User: The site on this bacterial carbohydrate-binding protein is mostly β-strand, so a binder has to satisfy polar backbone groups among both charged and greasy side chains. How does this 92-residue minibinder approach it?

Target: MKKRVIGDIETLIPGKEETWLDLDALASVEISSENPDRPIEAALMPGFNQGWQAGGPGEQIIRLLFAQAQNIRCVQLEFSESALARTQEYVLRMSQDNGASFRDMVRQQWNFSPTGATMESEMHVVDMPGVTTIELTITPDIGNPQAVATLDKMRVSELFPI

Starting binder: GDYEFEITPFKVNGKNVIRIRSKEKIDFDYFNLLFGEEEGYVPNPKPRQEADGTEYRIIDLIFDADVSEERREEVLDETLEIIEEVIEKQNQ

In silico complex, binder last:
């Protein structure tokens, strides 16, 4: 059996120092839905007690639209679920042409369980210049179309920070 | 055979996690059967696809806060043995 401990891998260490974009200043947002008490701003900006929640069940789409193209290093995503067992899947996609075409950056699943796995925290390194649009598609439970999506945090960092 | 696993420890909300990442296909149903149910930690097996189309199989070991580093290393070693058994059997 071979085993390797990977010491300087930025993509696997949450909390690595990044230059976070001010999304409130730089982007507009399109969403498929929201619970009015848990709006999308709760996932994109500090100062909220709870993150975003979808307005209804099933697959959700969150798009960040940059007025000017941004050079992006990382996307940080955080999710929580403490009440239900469910398997979430999401796809992170990026466009350099105002949404005319997208590239899949990552497709990832996470298994929530109330007794063990109540949080997901990920730092996805994308290293992409000239990004006009970020799209996050969330399937809150691949096995139950009645599940409701949440997102606690989405942060985007600058490639080539000053 | 010899397999390469990428091992990364980290923390989420005060819990220690050990991430095992492999390019080898891992039958997660068979893994879960052999792993069983344990107190103090849970496995979280899942696929991940990168931008270049590379598919990984990830198994996160999520530990309760009171599980010692020594015990976490023992669990990691045991888990890697289970993963190797799964891969070898699925290749028969």
């Amino acid at each position: 059996m071979k085993k390797r401990v990977i010491g300087d891998i930025e993509t696997l260490i949450p909390g690595k120092e990044e230059t976070w974009l001010d999304l409130d200043a730089l982007a507009s947002v399109e969403i498929s839905s929201e619970n009015p008490d848990r709006p999308i701003e709760a996932a994109l900006m500090p100062g909220f007690n709870q993150g975003w929640q979808a307005g209804g069940p099933g697959e959700q789409i969150i798009r960040l639209l940059f007025a000017q193209a941004q050079n992006i290093r990382c996307v940080q995503l955080e999710f929580s679920e403490s009440a239900l067992a469910r398997t979430q899947e999401y796809v992170l996609r990026m466009s350099q042409d105002n949404g005319a075409s997208f590239r899949d950056m990552v497709r990832q699943q996470w298994n929530f369980s109330p007794t063990g796995a109540t949080m997901e925290s990920e730092m996805h390194v994308v290293d992409m210049p000239g990004v006009t649009t970020i799209e996050l598609t969330i399937t809150p439970d691949i096995g139950n179309p009645q599940a409701v999506a949440t997102l606690d945090k989405m942060r985007v960092s600058e490639l080539f920070p000053i | 055979g010899d397999y390469e696993f990428e091992i990364t420890p980290f923390k989420v909300n005060g819990k220690n996690v050990i991430r095992i990442r492999s390019k080898e296909k891992i039958d997660f149903d068979y893994f879960n059967l052999l792993f069983g149910e344990e107190e103090g930690y849970v496995p979280n097996p899942k696929p991940r696809q990168e931008a270049d189309g590379t598919e990984y199989r990830i198994i996160d070991l999520i530990f309760d806060a009171d599980v010692s580093e020594e015990r976490r290393e023992e669990v990691l070693d045991e888990t890697l043995e289970i993963i190797e058994e799964v891969i070898e059997k699925q290749n028969q």

Advisor: Its third strand runs along target residues M105 to N111. All structures and binding effects here come from computation rather than measurement. Each step makes substitutions in the best binder so far, called the reference.

User: Do R19F, P47L and E73I together help, hurt or make no difference?

Advisor: They are predicted to hurt greatly. Binder R19 has a salt bridge to target E122 that phenylalanine cannot make. Binder P47 rests against target Q109, while E73 has no steady partner. The variant cannot be placed reliably, leaving the cause open.

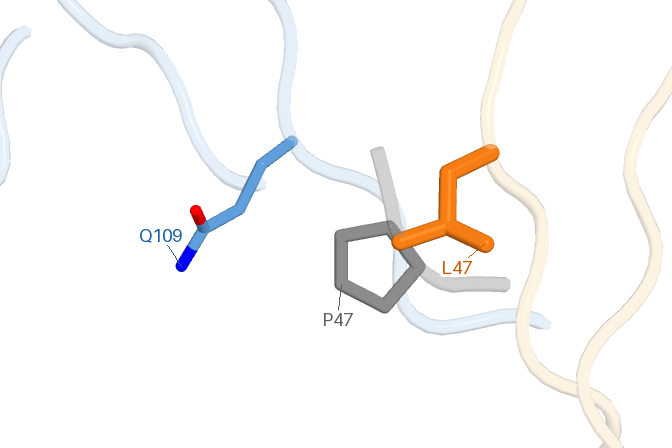
P47L near target Q109, with the old side chain gray, the new one orange and the target blue. Dashes in these pictures mark polar contacts in a single prediction; the text follows the consensus of the predictions, so the two can differ.

User: Should D60Y, D77P and L80V enhance or reduce affinity?

Advisor: They are expected to reduce it sharply. Binder D60 only grazes target W110, and the other two sit in the second helix without steady contacts. No dependable complex emerges; proline may disrupt that helix.

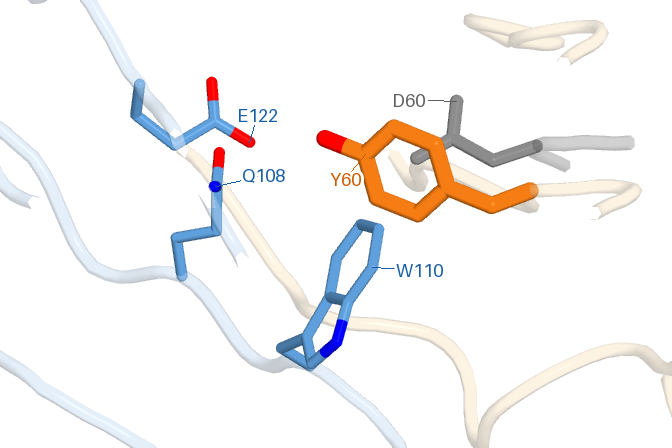
D60Y overlaid on the reference pose, near target Q108, W110 and E122.

User: What is the expected outcome of E4D, Q49N and L80I?

Advisor: Probably much diminished binding, with no convincing modelled arrangement. Of these binder residues, only Q49 has a steady contact, pairing backbones with target R107. Asparagine could do that too, so the contacts do not explain the loss.

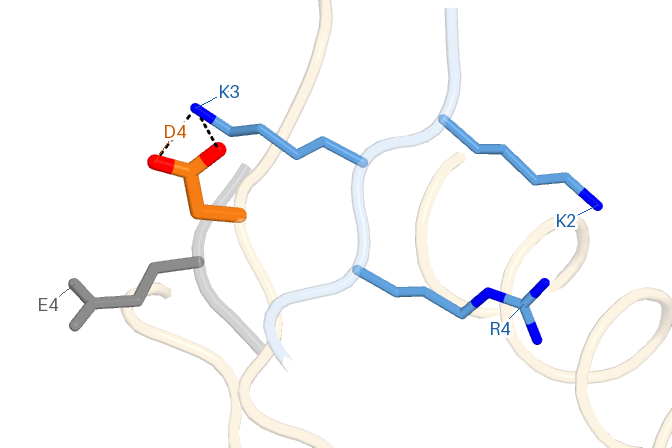
E4D near target K2, K3 and R4.

User: Does the E6Y, I7L, N44G variant retain, exceed or fall short of the reference's binding?

Advisor: It is predicted to fall far short, and its placement is uncertain. Binder E6 and I7 make little contact, but N44 lies against target W110 and N111 and hydrogen-bonds to the latter. Glycine removes that side chain and may loosen the strand.

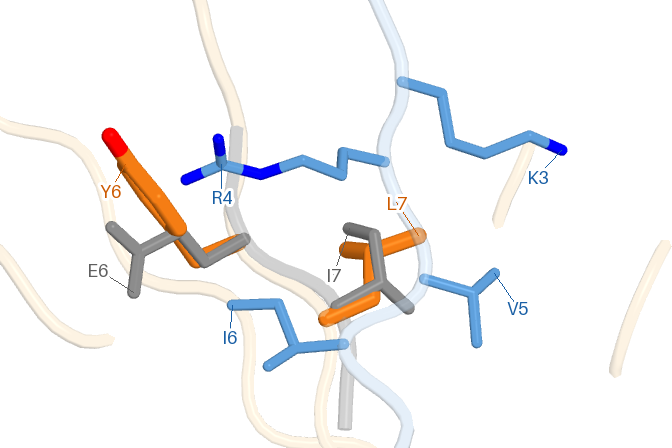
I7L and E6Y overlaid on the reference pose, near target K3, R4, V5 and I6.

User: Would I62V make a stronger or weaker binder?

Advisor: Much weaker, by prediction, with no settled binding mode. Binder I62, on the fourth strand, nestles against target W110 and A117. Valine is just one carbon smaller, suggesting that this hydrophobic patch needs isoleucine's reach.

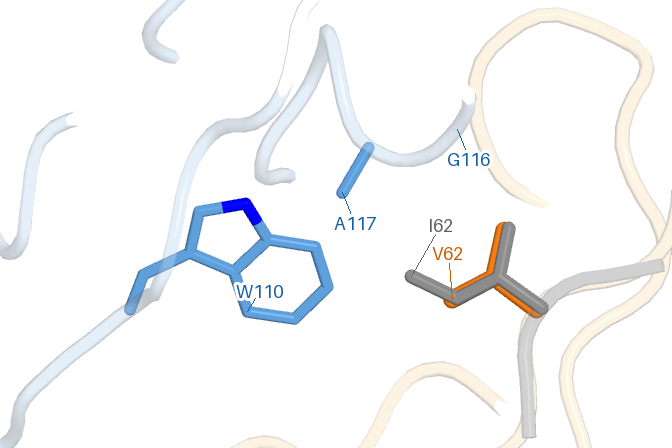
I62V overlaid on the reference pose, near target W110, G116 and A117.

User: How would you rate F5E?

Advisor: It helps predicted binding and becomes the reference. On the binder's first strand, phenylalanine only brushes target K3 and R4. Glutamate forms a salt bridge with target R4 and pairs backbones with V5, plausibly suiting this basic stretch. Binder Y3 also gains contact with target K2, while binder K15 loses its hydrogen bond to target G116.

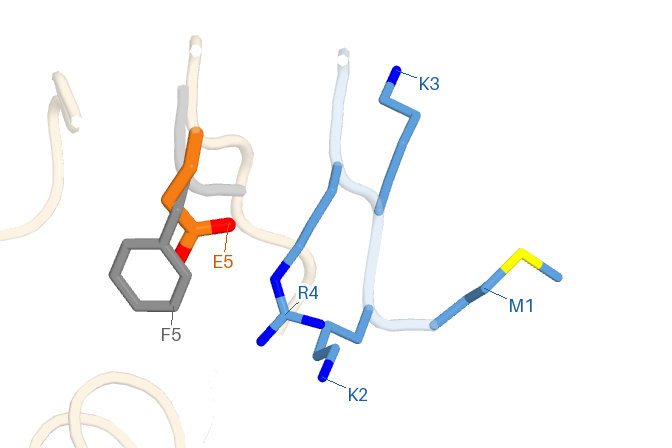
F5E near target M1, K2, K3 and R4.

User: Is combining L33K, N44L and E81K affinity-enhancing or affinity-reducing?

Advisor: It is expected to be strongly reducing. Leucine cannot make binder N44's hydrogen bonds to target N111, and E81K puts positive charge near target R4. Binder L33, in the first helix, has no steady target contact. Without a reliable structure, blame stays unassigned.

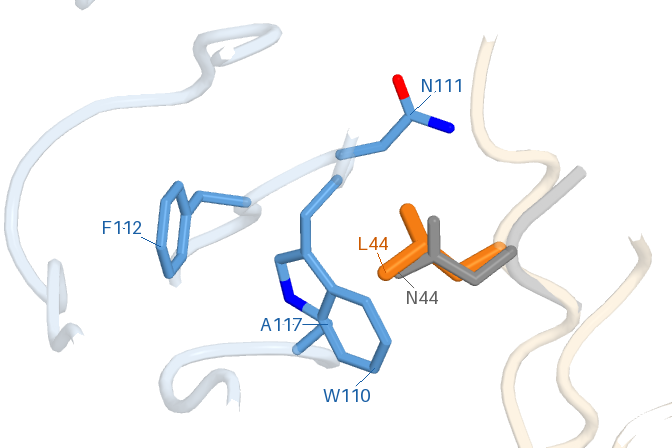
N44L overlaid on the reference pose, near target W110, N111, F112 and A117.

User: What should I expect from E5F, E37K and P47K?

Advisor: Greatly diminished binding is predicted. Binder F5 gives up the salt bridge but pairs backbones with target K2 and R4. Binder K47 pairs with target Q109, and K37 skims target T115. Elsewhere, packing against target K2, M119 and S121 is lost, while target E122 gains salt bridges from binder K46 and R48 but lies near the like-charged binder D60. Added bonds evidently do not guarantee improvement.

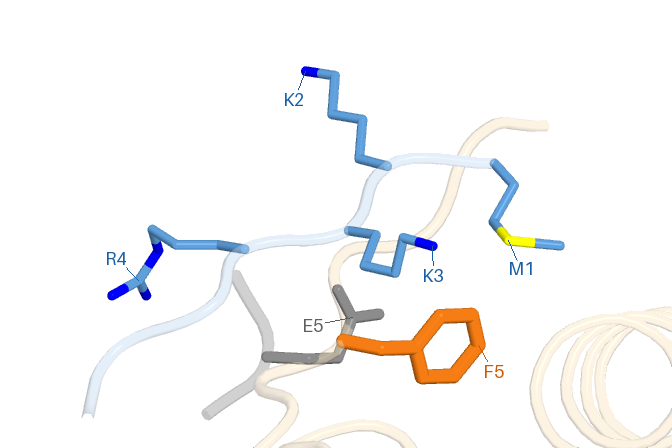
E5F near target M1, K2, K3 and R4.

User: How do I7V, R48K and D60H measure up to the reference?

Advisor: They fall far short in predicted binding, with no trustworthy placement. Binder I7 touches target I6, and D60 grazes target W110. Binder R48 lies against target V106 and hydrogen-bonds to Q108. Lysine keeps the charge but lacks arginine's broad bonding group, which may contribute.

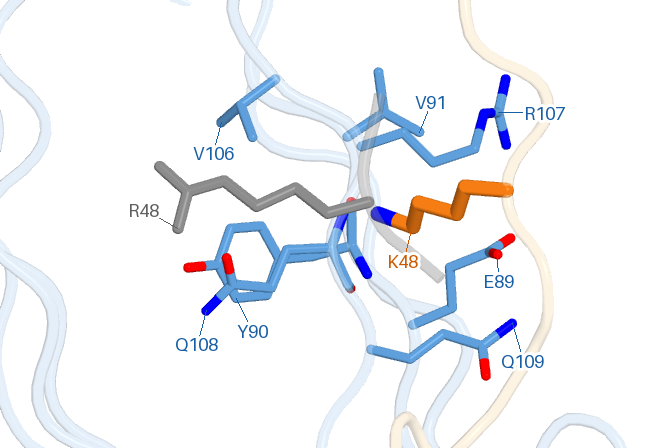
R48K overlaid on the reference pose, near target V106, R107, Q108 and Q109.

User: Stronger or weaker with P47D?

Advisor: Much weaker, as modelled. Aspartate keeps proline's contact with target Q109 and adds a backbone hydrogen bond. However, binder N44 loses packing and a hydrogen bond with target N111, and binder I7 leaves target I6. New packing against target A117 and Q108 apparently does not compensate.

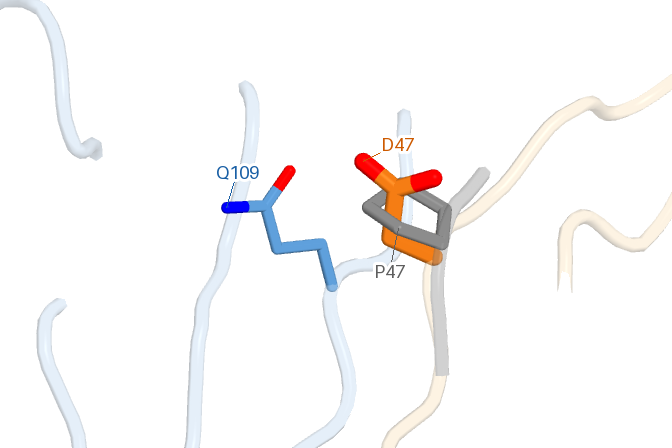
P47D beside target Q109.

User: Is N44L alone helpful, harmful or neutral?

Advisor: It is predicted to be very harmful, and no credible complex appears. Binder N44 contacts target W110 and hydrogen-bonds to N111, so in this reference its amide may be needed to position the strand.

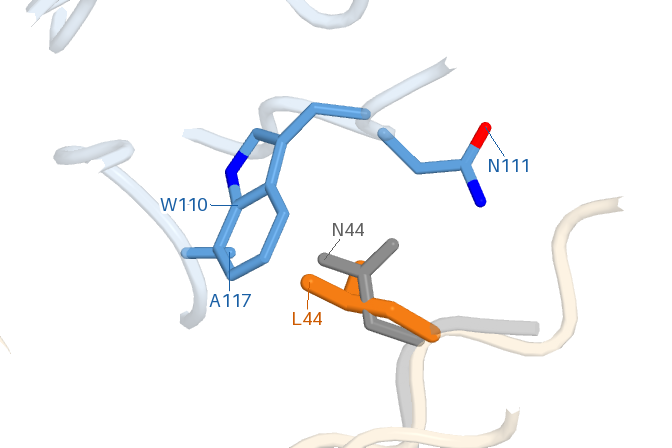
N44L overlaid on the reference pose, near target W110, N111 and A117.

User: Would E5F, N44L and P47K together enhance or reduce affinity?

Advisor: They are expected to enhance it, and all carry forward into the reference. The binder shifts, with L44 trading the bonds to target N111 for packing against W110 and A117. Binder K47 offers the backbone NH that proline lacks and pairs with target Q109. Binder F5 loses the salt bridge to target R4 but pairs with its backbone. Contacts with target L12 and E120 appear, while some with K2, M119 and S121 disappear.

Each substitution has already appeared in a poorer variant, so the benefit seems to depend on the combination. Perhaps leucine fits only in the shifted arrangement.

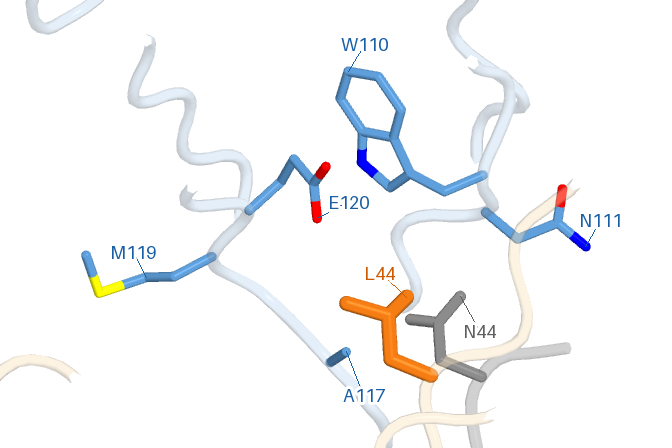
N44L near target W110, N111, A117, M119 and E120.

User: What is the likely result of I7Q, R48N and L76I?

Advisor: Much poorer predicted binding, with no clear docking position. Binder I7 now packs against target K3 and V5 and pairs backbones with R4 and I6, while binder R48 has a salt bridge to target E122. Glutamine is more polar than isoleucine, and asparagine is short and uncharged, so either could matter. Binder L76 has no steady partner.

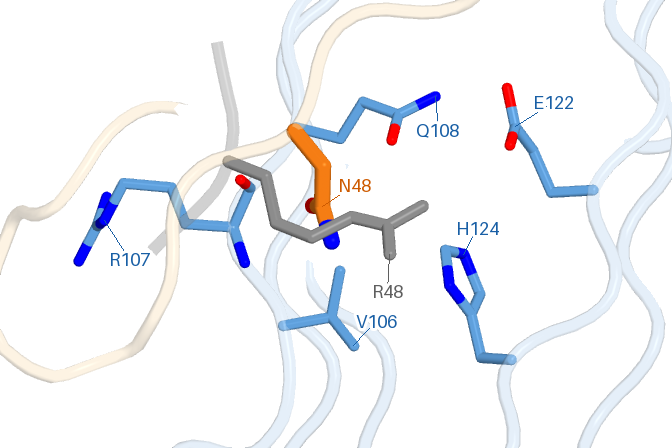
R48N near target V106, R107, Q108, E122 and H124.

User: Does L80E match, exceed or fall short of the reference?

Advisor: It falls far short in computed binding. Binder L80 rests against target M1, whereas glutamate forms salt bridges with target K2 and R4. These may not repay the loss of hydrophobic packing by the second helix.

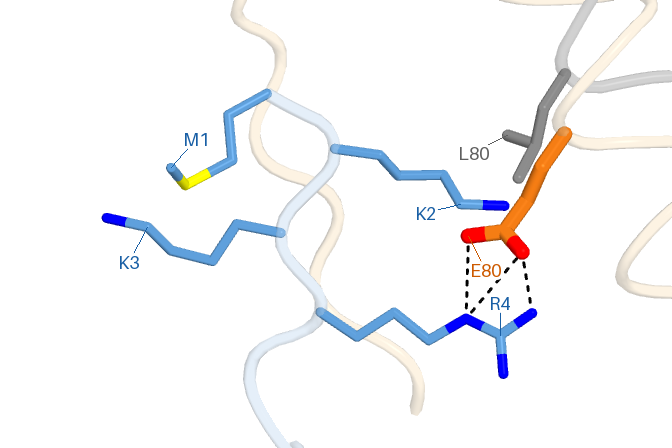
L80E near target M1, K2, K3 and R4.

User: Would you call the E4L, R19V, A51V variant stronger or weaker?

Advisor: Far weaker, in prediction, and its position is unresolved. The new side chains cannot keep the salt bridges from binder E4 to target R4 and from binder R19 to target E122. Valine might also crowd the loop where binder A51 pairs with target M105.

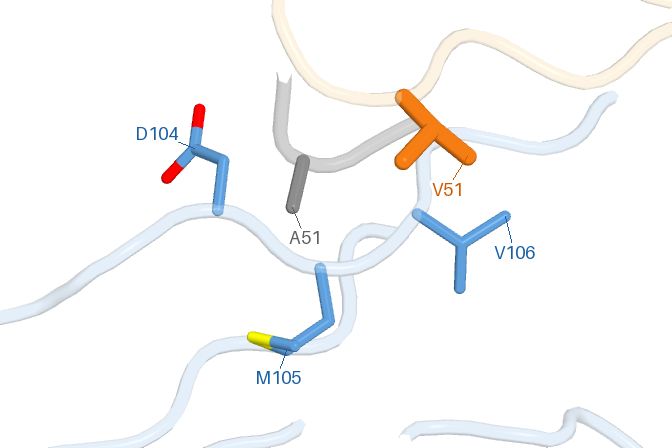
A51V near target D104, M105 and V106.

User: How do K46T, R48N and L76Y rate?

Advisor: They are predicted to hurt badly, leaving no well-defined complex. Binder K46 forms salt bridges with target E120 and E122, and binder R48 with the latter. Short, neutral replacements probably serve this acidic patch poorly, though the bulkier Y76 could also disturb the binder's fold.

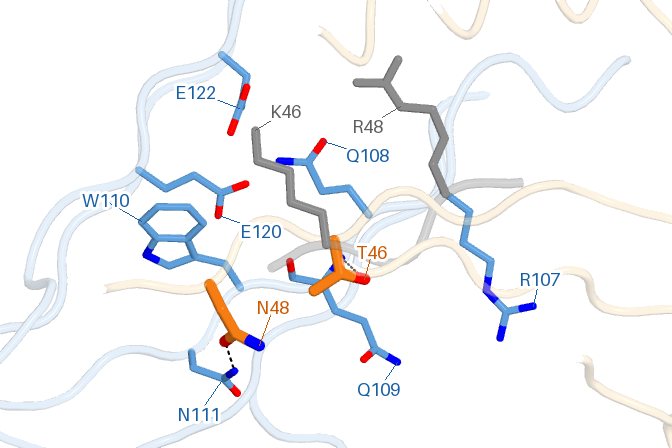
K46T and R48N near target Q108, W110, E120 and E122.

User: Which design is best overall?

Advisor: The one from step 12, which has a confidently modelled interface and is predicted to bind far better than the start. With position 5 back to phenylalanine, it differs only by N44L and P47K.

Final binder: GDYEFEITPFKVNGKNVIRIRSKEKIDFDYFNLLFGEEEGYVPLPKKRQEADGTEYRIIDLIFDADVSEERREEVLDETLEIIEEVIEKQNQ

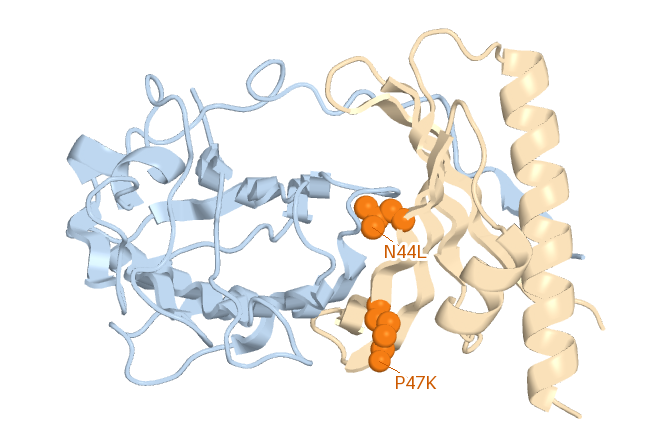
The final complex, with the target pale blue, the binder pale orange and its changed side chains, L44 and K47, as orange spheres.

User: So what does this target want from a binder?

Advisor: The predictions favor backbone pairing along two stretches: binder Y3, F5 and I7 with target K2, R4 and I6, and binder K47, Q49 and A51 with target Q109, R107 and M105. Complementary charges flank these, with binder R19, K46 and R48 facing the target's E120 and E122 patch, and binder E4, E6 and D77 facing target K3 and R4, though none is tested alone.

They also favor hydrophobic side chains on the binder: isoleucine at 62, leucine at 80 beside target M1, and leucine at 44 beside target W110 and A117, the last only in company with binder F5 and K47. They argue against shortening I62, placing acids at 47 or 80, and stripping away the basic residues that face the target's acidic patch.